Engineer: The target is an oxidoreductase, or possibly one domain of it: MPLVKGGHIIADEFVRITDDAELPAQGAILVSETRLLADPQALLGRTGGKCGVIWPNNRDVDDLVPHLDRLALVGLVFPSFRDGRAYTQARLLRERYGYRGELRATGQVLRDQFVFMLRAGFDAFEVKKQADAEAFTETVKRYSVFYQPAGDGRISALHQRLQLRHSESAGL

The starting minibinder is: SFITKEDIEELRSLLREAIERNAKEMAVAGFSEKEIEKFKKVGFAFISSDENLKQFVEENVDSEANFEDIFNFKMFLEAKAQ

The two are predicted to dock like this:
């Protein structure tokens, strides 16, 4: 499967390890959220290579937060391109929790999504079709040249005011 | 309702600007003129309706996600559907 990172199609250094397999002593490995949470020290205590996790889009990232500084890769899942939950997870990881490692989009990753994925903070993309991967690299290159921090502070301020009023009206 | 008419007018004004900003980013990202115009048309039609904006706020007020991002993605999906 083509992997797009840094505006290029590259080889994926991470090996996916099934939940029942022994963790290799060496090499970059990628595990499920279930395996990470069942025994974080077994994964994160390895000294032979980088560690990453695939985090499902229906799970809050709060359980991931204690481990972020020891994870080189967090993969988020798009089960369908219409499912926006992974965008929220990405925003939280980047903006609230300051995650600086690889943030990888997985699942149904289509060229029409990359402006939204780049804006949400994704920097690596598992793209099923070669033609889409090539289009992805061109978009990444263009966006990196013209990137501006996202968000209109006035919209965020209006959102916060509405949140407060919603909370107060629910109390009365 | 916790949403005033003034809130709706402020939101409409800010989202109009968000549509224009996203359209410029789509152009940079290589979307065709037809794709960009469809996105803008759907977005401008959506924000012209007070009911659409009230519903958008009600559905998303408690979200931790940014209103601008939720809105632009919703309009992109609607434009893609027709």
């Amino acid at each position: 499967m083509p992997l797009v990172k840094g505006g290029h199609i590259i080889a994926d250094e991470f090996v996916r390890i099934t939940d029942d397999a022994e963790l290799p002593a060496q090499g970059a490995i990628l595990v499920s959220e279930t395996r990470l949470l069942a025994d974080p020290q077994a994964l994160l205590g390895r000294t032979g290579g980088k560690c990453g996790v695939i985090w499902p889009n229906n799970r809050d990232v709060d359980d991931l937060v204690p481990h972020l500084d020891r994870l080189a890769l967090v993969g988020l899942v798009f089960p369908s391109f219409r499912d926006g939950r992974a965008y929220t997870q990405a925003r939280l990881l980047r903006e609230r929790y300051g995650y600086r490692g690889e943030l990888r989009a997985t699942g149904q990753v289509l060229r029409d999504q990359f402006v939204f994925m780049l804006r949400a903070g994704f920097d690596a993309f598992e793209v099923k079709k070669q033609a889409d991967a090539e289009a992805f690299t061109e978009t990444v290159k263009r966006y990196s040249v013209f990137y501006q921090p996202a968000g209109d502070g006035r919209i965020s301020a209006l959102h916060q005011r509405l949140q407060l009023r919603h909370s107060e009206s629910a109390g009365l | 309702s916790f949403i005033t008419k003034e809130d709706i007018e402020e939101l409409r004004s800010l989202l109009r600007e968000a549509i224009e900003r996203n359209a410029k980013e789509m152009a940079v990202a290589g979307f065709s003129e037809k794709e960009i115009e469809k996105f803008k048309k759907v977005g401008f039609a959506f924000i012209s309706s007070d009911e659409n904006l009230k519903q958008f706020v009600e559905e998303n007020v408690d979200s931790e996600a940014n209103f601008e991002d939720i809105f632009n993605f919703k309009m992109f999906l609607e434009a893609k559907a027709q």

Analyst: All structures and outcomes here are computed predictions, plausible but unconfirmed by measurement.

Engineer: The first round changes binder R to M at position 21 and F to L at position 76. R21 grazes target D152 and I155, while F76 rests against target D112 and F116. What happens?

Analyst: It ranks worse, so the starting design remains the baseline. The binder cannot be placed reliably, leaving no contacts to explain why.

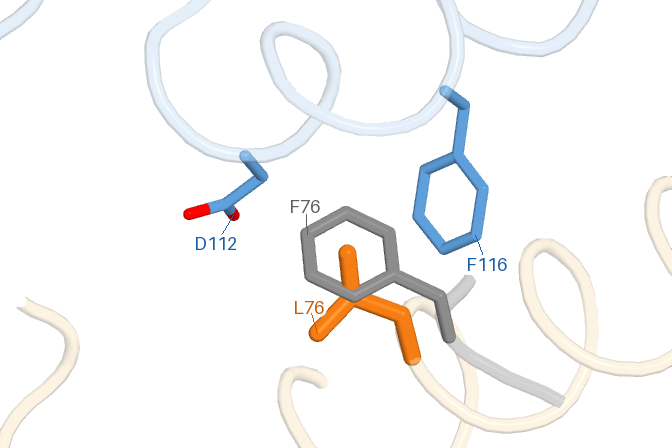
F to L at binder position 76 beside target D112 and F116, with the old side chain gray, the new one orange and target residues blue. These views use one predicted model apiece and draw its polar contacts as dashes; the text follows the consensus of the predictions, so the two can differ.

Engineer: What about D to N at position 62 and F to W at position 73? D62 hydrogen-bonds to target H166, and F73, in helix 4, meets target Y87 and F116.

Analyst: Predicted affinity is higher, and both substitutions join the baseline. N62 only brushes the target, while W73 keeps both aromatic partners and adds target R82. The larger ring may help, though its contribution is not isolated.

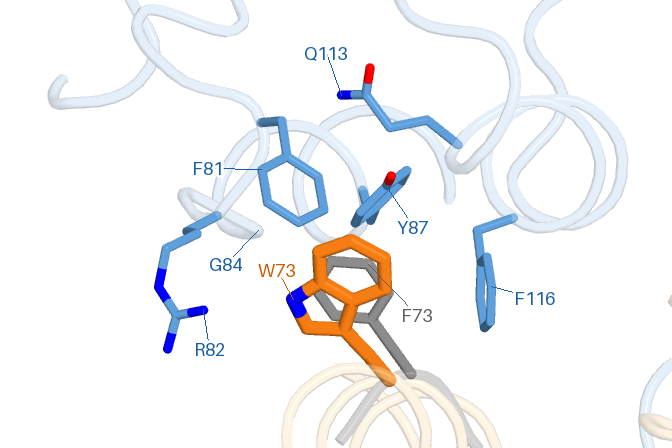
F to W at position 73, with target R82, Y87 and F116.

Engineer: Next come S to R at position 13 and A to L at position 65. S13 has no consistent partner, and loop residue A65 touches target T88.

Analyst: The pair ranks far worse. The binder shifts, L65 lands on target F116 and R119, and binder N22 and E25 lose their bonds to that arginine. R13 sits near target R154, so charge repulsion may contribute.

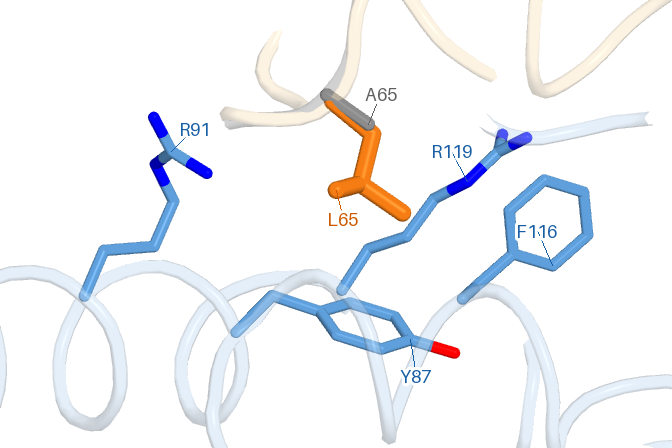
A to L at position 65, with the old binder overlaid on the new pose, near target Y87, R91, F116 and R119.

Engineer: How about N to F at position 22, E to A at position 37, N to P at position 66 and F to H at position 76? N22 hydrogen-bonds to target R119, E37 has no regular contact, N66 skims target R91 and S156, and F76 meets target D112 and F116.

Analyst: This ranks better, and all four carry forward. F22 lies against target V115 and F116, P66 meets target R91, and H76 adds a hydrogen bond to target D112. A37 stays unengaged, while binder D69 gains a salt bridge to target R119. Nonpolar packing and polar pairing may both help.

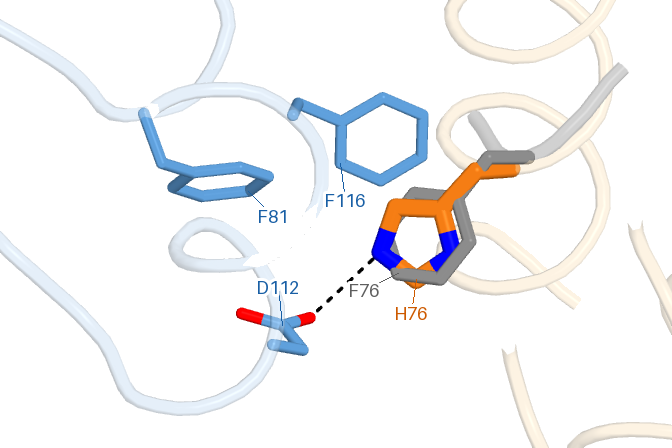
F to H at position 76, with target F81, D112 and F116.

Engineer: And F to A at position 2 with V to T at position 61? Both loop residues contact target L162 and H166. F2 also engages target R165, and V61's backbone bonds to target H159 and Q163.

Analyst: The predicted effect is negative. A2 retains only a faint contact with target R165, and T61 keeps the backbone bonds but leaves target H166. Reduced nonpolar coverage of this target helix is a likely cost.

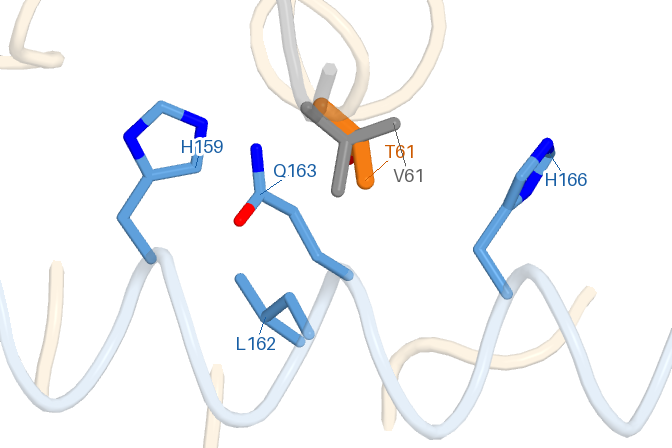
V to T at position 61, with target H159, L162, Q163 and H166.

Engineer: What of F to W at position 2 and V to E at position 28? F2 covers target L162, R165 and H166, while V28, in helix 1, sits against target R142 and F146.

Analyst: Predicted affinity is far lower. W2 keeps its partners and adds target S169, but E28 loses target F146 and most contact with R142. That suggests a charge suits this spot poorly despite the nearby arginine, although W2 could share the blame.

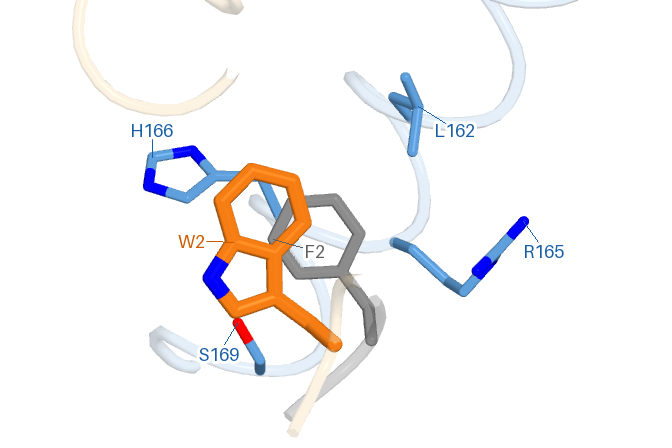
F to W at position 2, with target L162, R165, H166 and S169.

Engineer: This round has V to Y at position 61 and K to F at position 80. V61 nestles against target L162, Q163 and H166. K80 touches target F81 and pairs with target D112.

Analyst: It ranks far worse, with no dependable placement to interpret. Crowding by tyrosine and removal of lysine's charge are only possibilities.

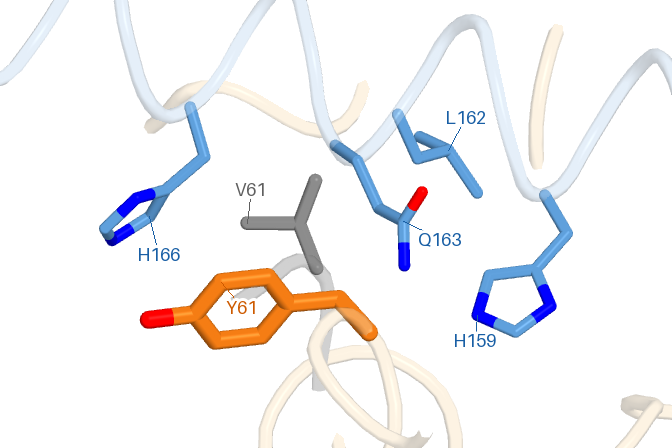
V to Y at position 61, with target H159, L162, Q163 and H166.

Engineer: What follows from E to N at position 64 and D to T at position 69? E64 touches target L92 and pairs with target R96, while D69 bridges target R91 and R119.

Analyst: The combination is predicted to be very damaging. N64 still touches target L92, but T69 hardly reaches target R91. Losing salt bridges to this arginine-rich surface probably matters.

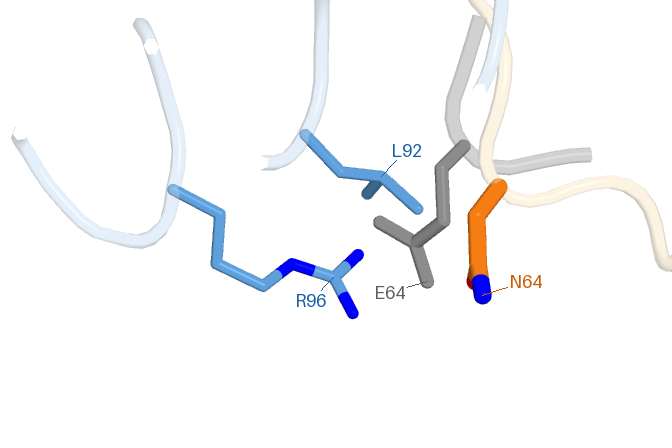
E to N at position 64, with target L92 and R96.

Engineer: Consider N to M at position 60, V to A at position 61, E to D at position 64 and F to I at position 67. On the target, N60 grazes H159, V61 spans H159 to H166, E64 meets L92 and R96, and F67 meets I155 and H159.

Analyst: That ranks far worse. M60 engages target H159, D64 keeps the salt bridge but leaves target L92, and I67 keeps its partners. A61 loses its backbone bonds and touches only target H166, a plausible source of the decline.

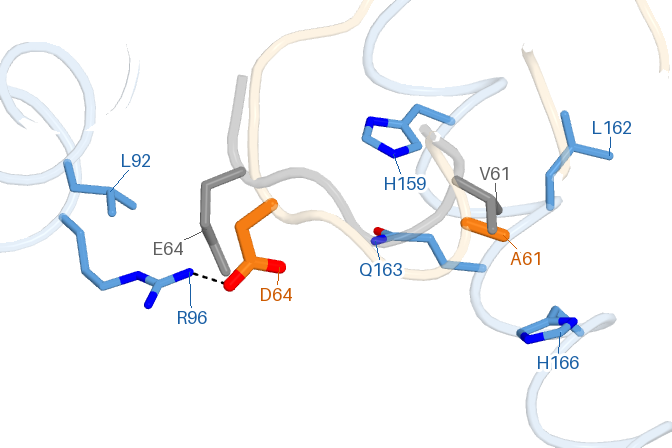
V to A at position 61 and E to D at position 64, with target L92, R96, H159, Q163 and H166.

Engineer: What about V to I at position 57 and A to L at position 65? V57, in helix 3, contacts target L162, and A65 now just skims target R91 and H159.

Analyst: The predicted effect is positive, and both enter the baseline. I57 stays on target L162, while L65 reaches target Y87, T88 and R91, perhaps filling space alanine leaves open. Leucine's earlier showing may therefore reflect the accompanying R13 or the different baseline.

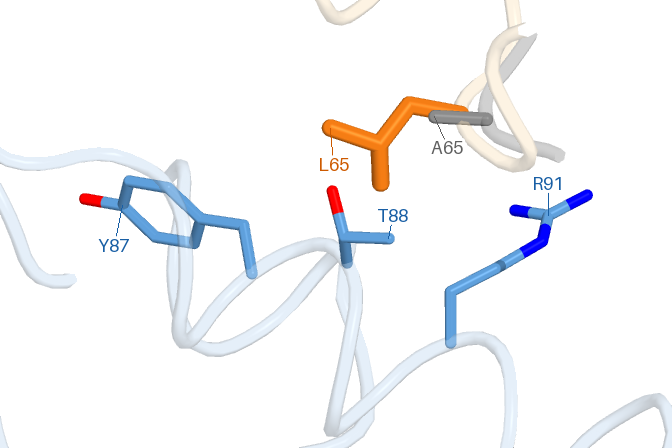
A to L at position 65, with target Y87, T88 and R91.

Engineer: Next are L to G at position 11, F to Y at position 67, H to F at position 76 and K to A at position 80. L11 touches target L158, F67 touches target H159 and L162, and H76 and K80 both bond to target D112.

Analyst: Predicted affinity is much lower. No trustworthy pose emerges, so contacts cannot explain it. Glycine may destabilize helix 1, and neither F76 nor A80 offers target D112 a polar side chain.

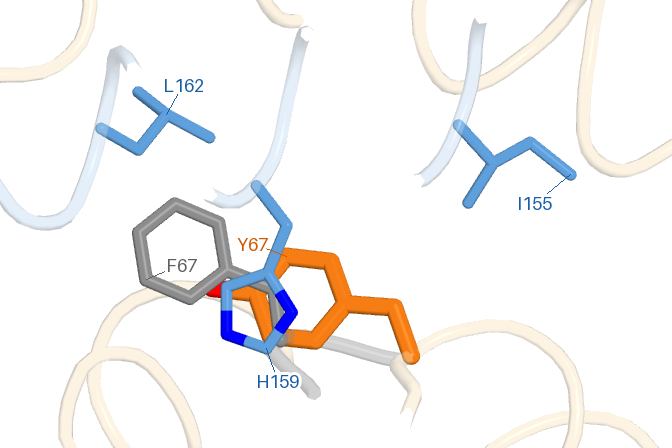
F to Y at position 67, with target I155, H159 and L162.

Engineer: And E to L at position 25, G to I at position 30, L to E at position 65 and D to Y at position 69? E25 and D69 pair with target R119, with E25 also meeting target Y143 and F146. G30 brushes target R142, and L65 covers target Y87, T88 and R91.

Analyst: The predicted effect is strongly negative. E65 bonds to target T88 and R91, I30 remains peripheral, and L25 retains only target Y143. Y69 touches target R119, but both salt bridges there vanish, which may outweigh the new bonds.

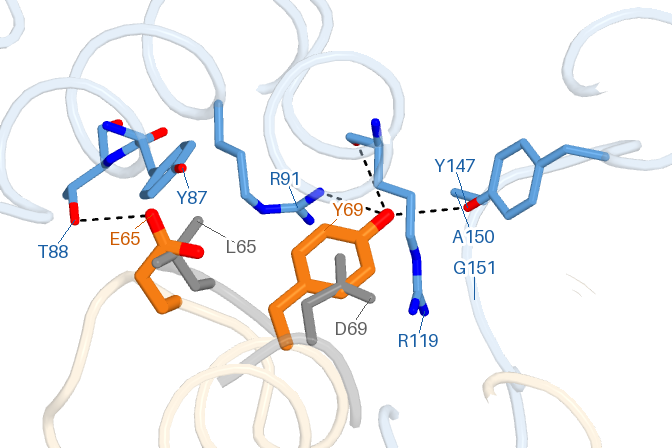
L to E at position 65 and D to Y at position 69, with target Y87, T88, R91 and R119.

Engineer: How do V to I at position 28 and S to A at position 48 fare? V28 contacts target R142 and F146, while S48, in helix 2, has no lasting target contact.

Analyst: They rank far worse. I28 loses target F146, A48 stays unengaged, and binder L14 and E17 lose target R154. Helix 1 may sit differently, but which substitution causes that is unclear.

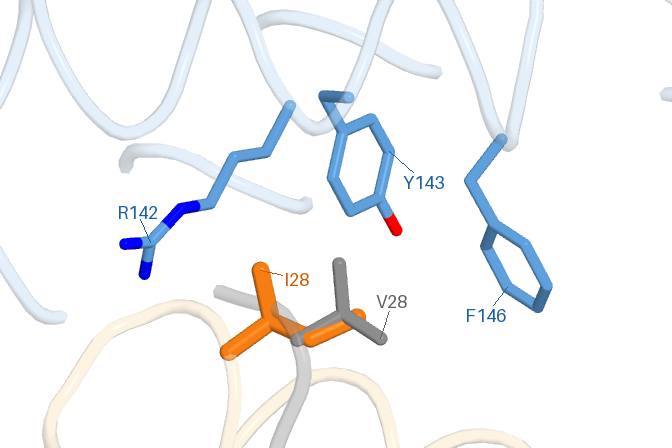
V to I at position 28, with target R142, Y143 and F146.

Engineer: What about A to E at position 18 and E to P at position 64? A18 grazes target I155, and E64 touches target T88 and L92 while pairing with target R96.

Analyst: The pair is predicted to be advantageous and joins the baseline. E18 remains marginal. P64 gives up the salt bridge but adds packing and a backbone hydrogen bond with target R91. Proline may steady the loop, and an acid appears unnecessary there.

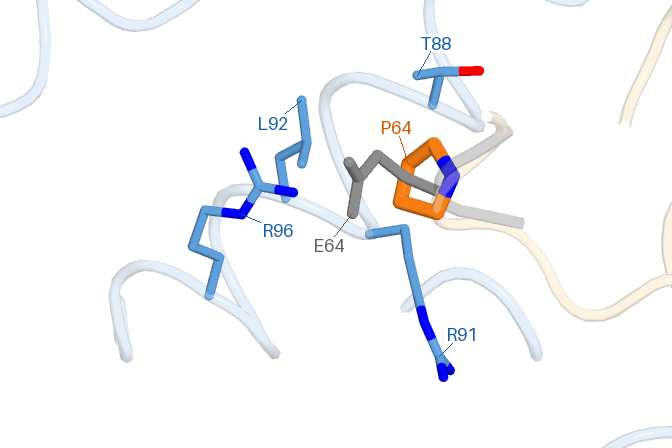
E to P at position 64, with target T88, R91, L92 and R96.

Engineer: Then F to L at position 67 and W to F at position 73? F67 meets target I155, H159 and L162. W73 covers target R82 through G84, Y87 and F116, and hydrogen-bonds to target Q113.

Analyst: The ranking is about the same, so the baseline stands. L67 keeps only target H159, and F73 only target Y87 and F116. The additional contacts seem dispensable here.

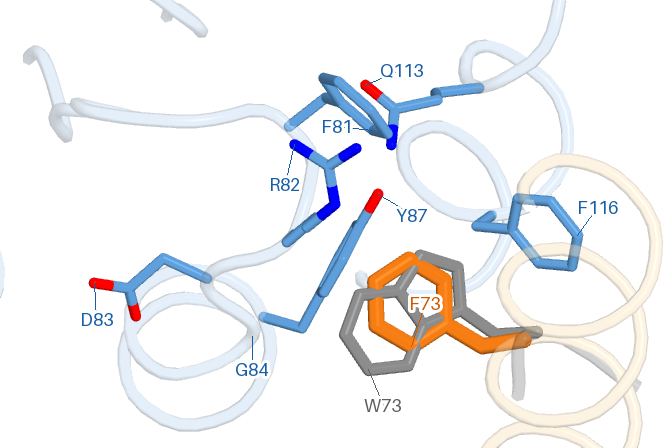
W to F at position 73, with target R82, Y87, Q113 and F116.

Engineer: Suppose W to F at position 73 comes with V to I at position 28. W73 has those same partners, and V28 rests on target R142 and F146.

Analyst: This is predicted to be tolerated, with no real gain, and the baseline holds. F73 again keeps target Y87 and F116. I28 retains both partners and adds a backbone bond to target R142, so isoleucine itself seems acceptable in this setting.

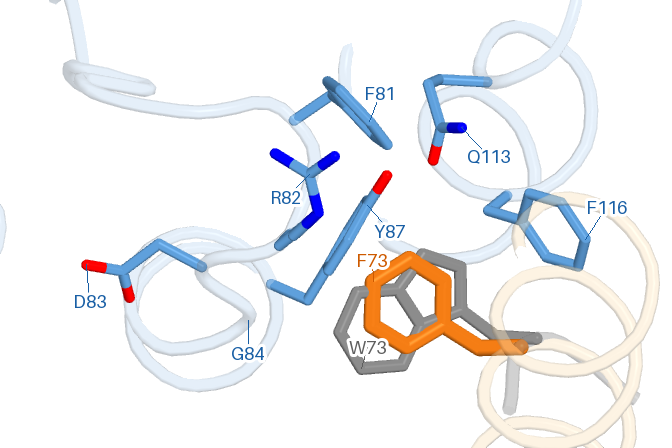
W to F at position 73, with target D83, G84, Y87 and F116.

Engineer: What of E to R at position 10, E to D at position 25, L to V at position 65 and F to I at position 67? On the target, E10 touches L158 and pairs with R161, E25 bonds to Y143, L65 covers Y87, T88 and R91, and F67 meets I155, H159 and L162.

Analyst: Predicted affinity is lower. R10 loses the salt bridge and approaches positively charged target R154, while D25 keeps its bond. V65 loses target Y87, and I67 retains only target H159. Repulsion and thinner packing could both contribute.

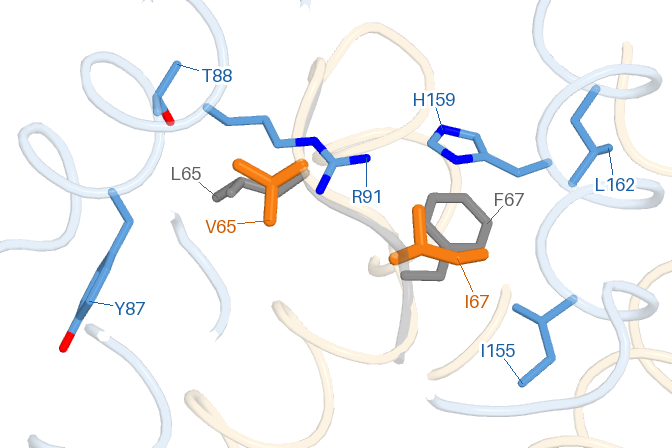
L to V at position 65 and F to I at position 67, with target Y87, T88, R91, I155, H159 and L162.

Engineer: Which design ranks best overall?

Analyst: The baseline from round 14, which ranks far better than the start and has a confidently predicted interface. It carries E18, F22, A37, I57, N62, P64, L65, P66, W73 and H76: SFITKEDIEELRSLLREEIERFAKEMAVAGFSEKEIAKFKKVGFAFISSDENLKQFIEENVNSPLPFEDIFNWKMHLEAKAQ

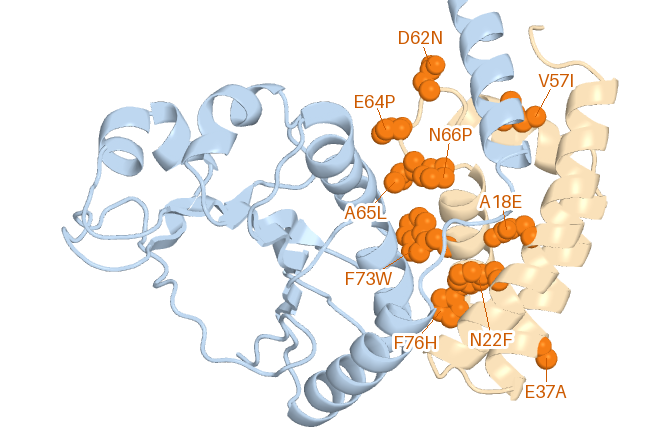
The final complex, with the target pale blue, the binder pale orange and side chains that differ from the start as orange spheres.

Engineer: What does this target want from a binder?

Analyst: The predictions favor nonpolar coverage of the target helix from I155 to H166, through binder F2, L11, L14, I57, V61 and F67. They also favor binder P64, L65 and P66 around target R91, F22 against target V115 and F116, and a branched nonpolar residue at position 28 against target R142 and F146. At position 73, either F or W suits target Y87 and F116.

Around that packing, they favor complementary polar groups: binder acids at positions 7, 10, 17 and 69 facing target arginines, and binder H76 and K80 facing target D112.

Because substitutions come in groups, individual rules remain inferences. Still, the predictions argue against placing arginine near target R154, removing the charges at binder positions 69 and 80, putting an acid at position 28, or replacing binder F2 or V61.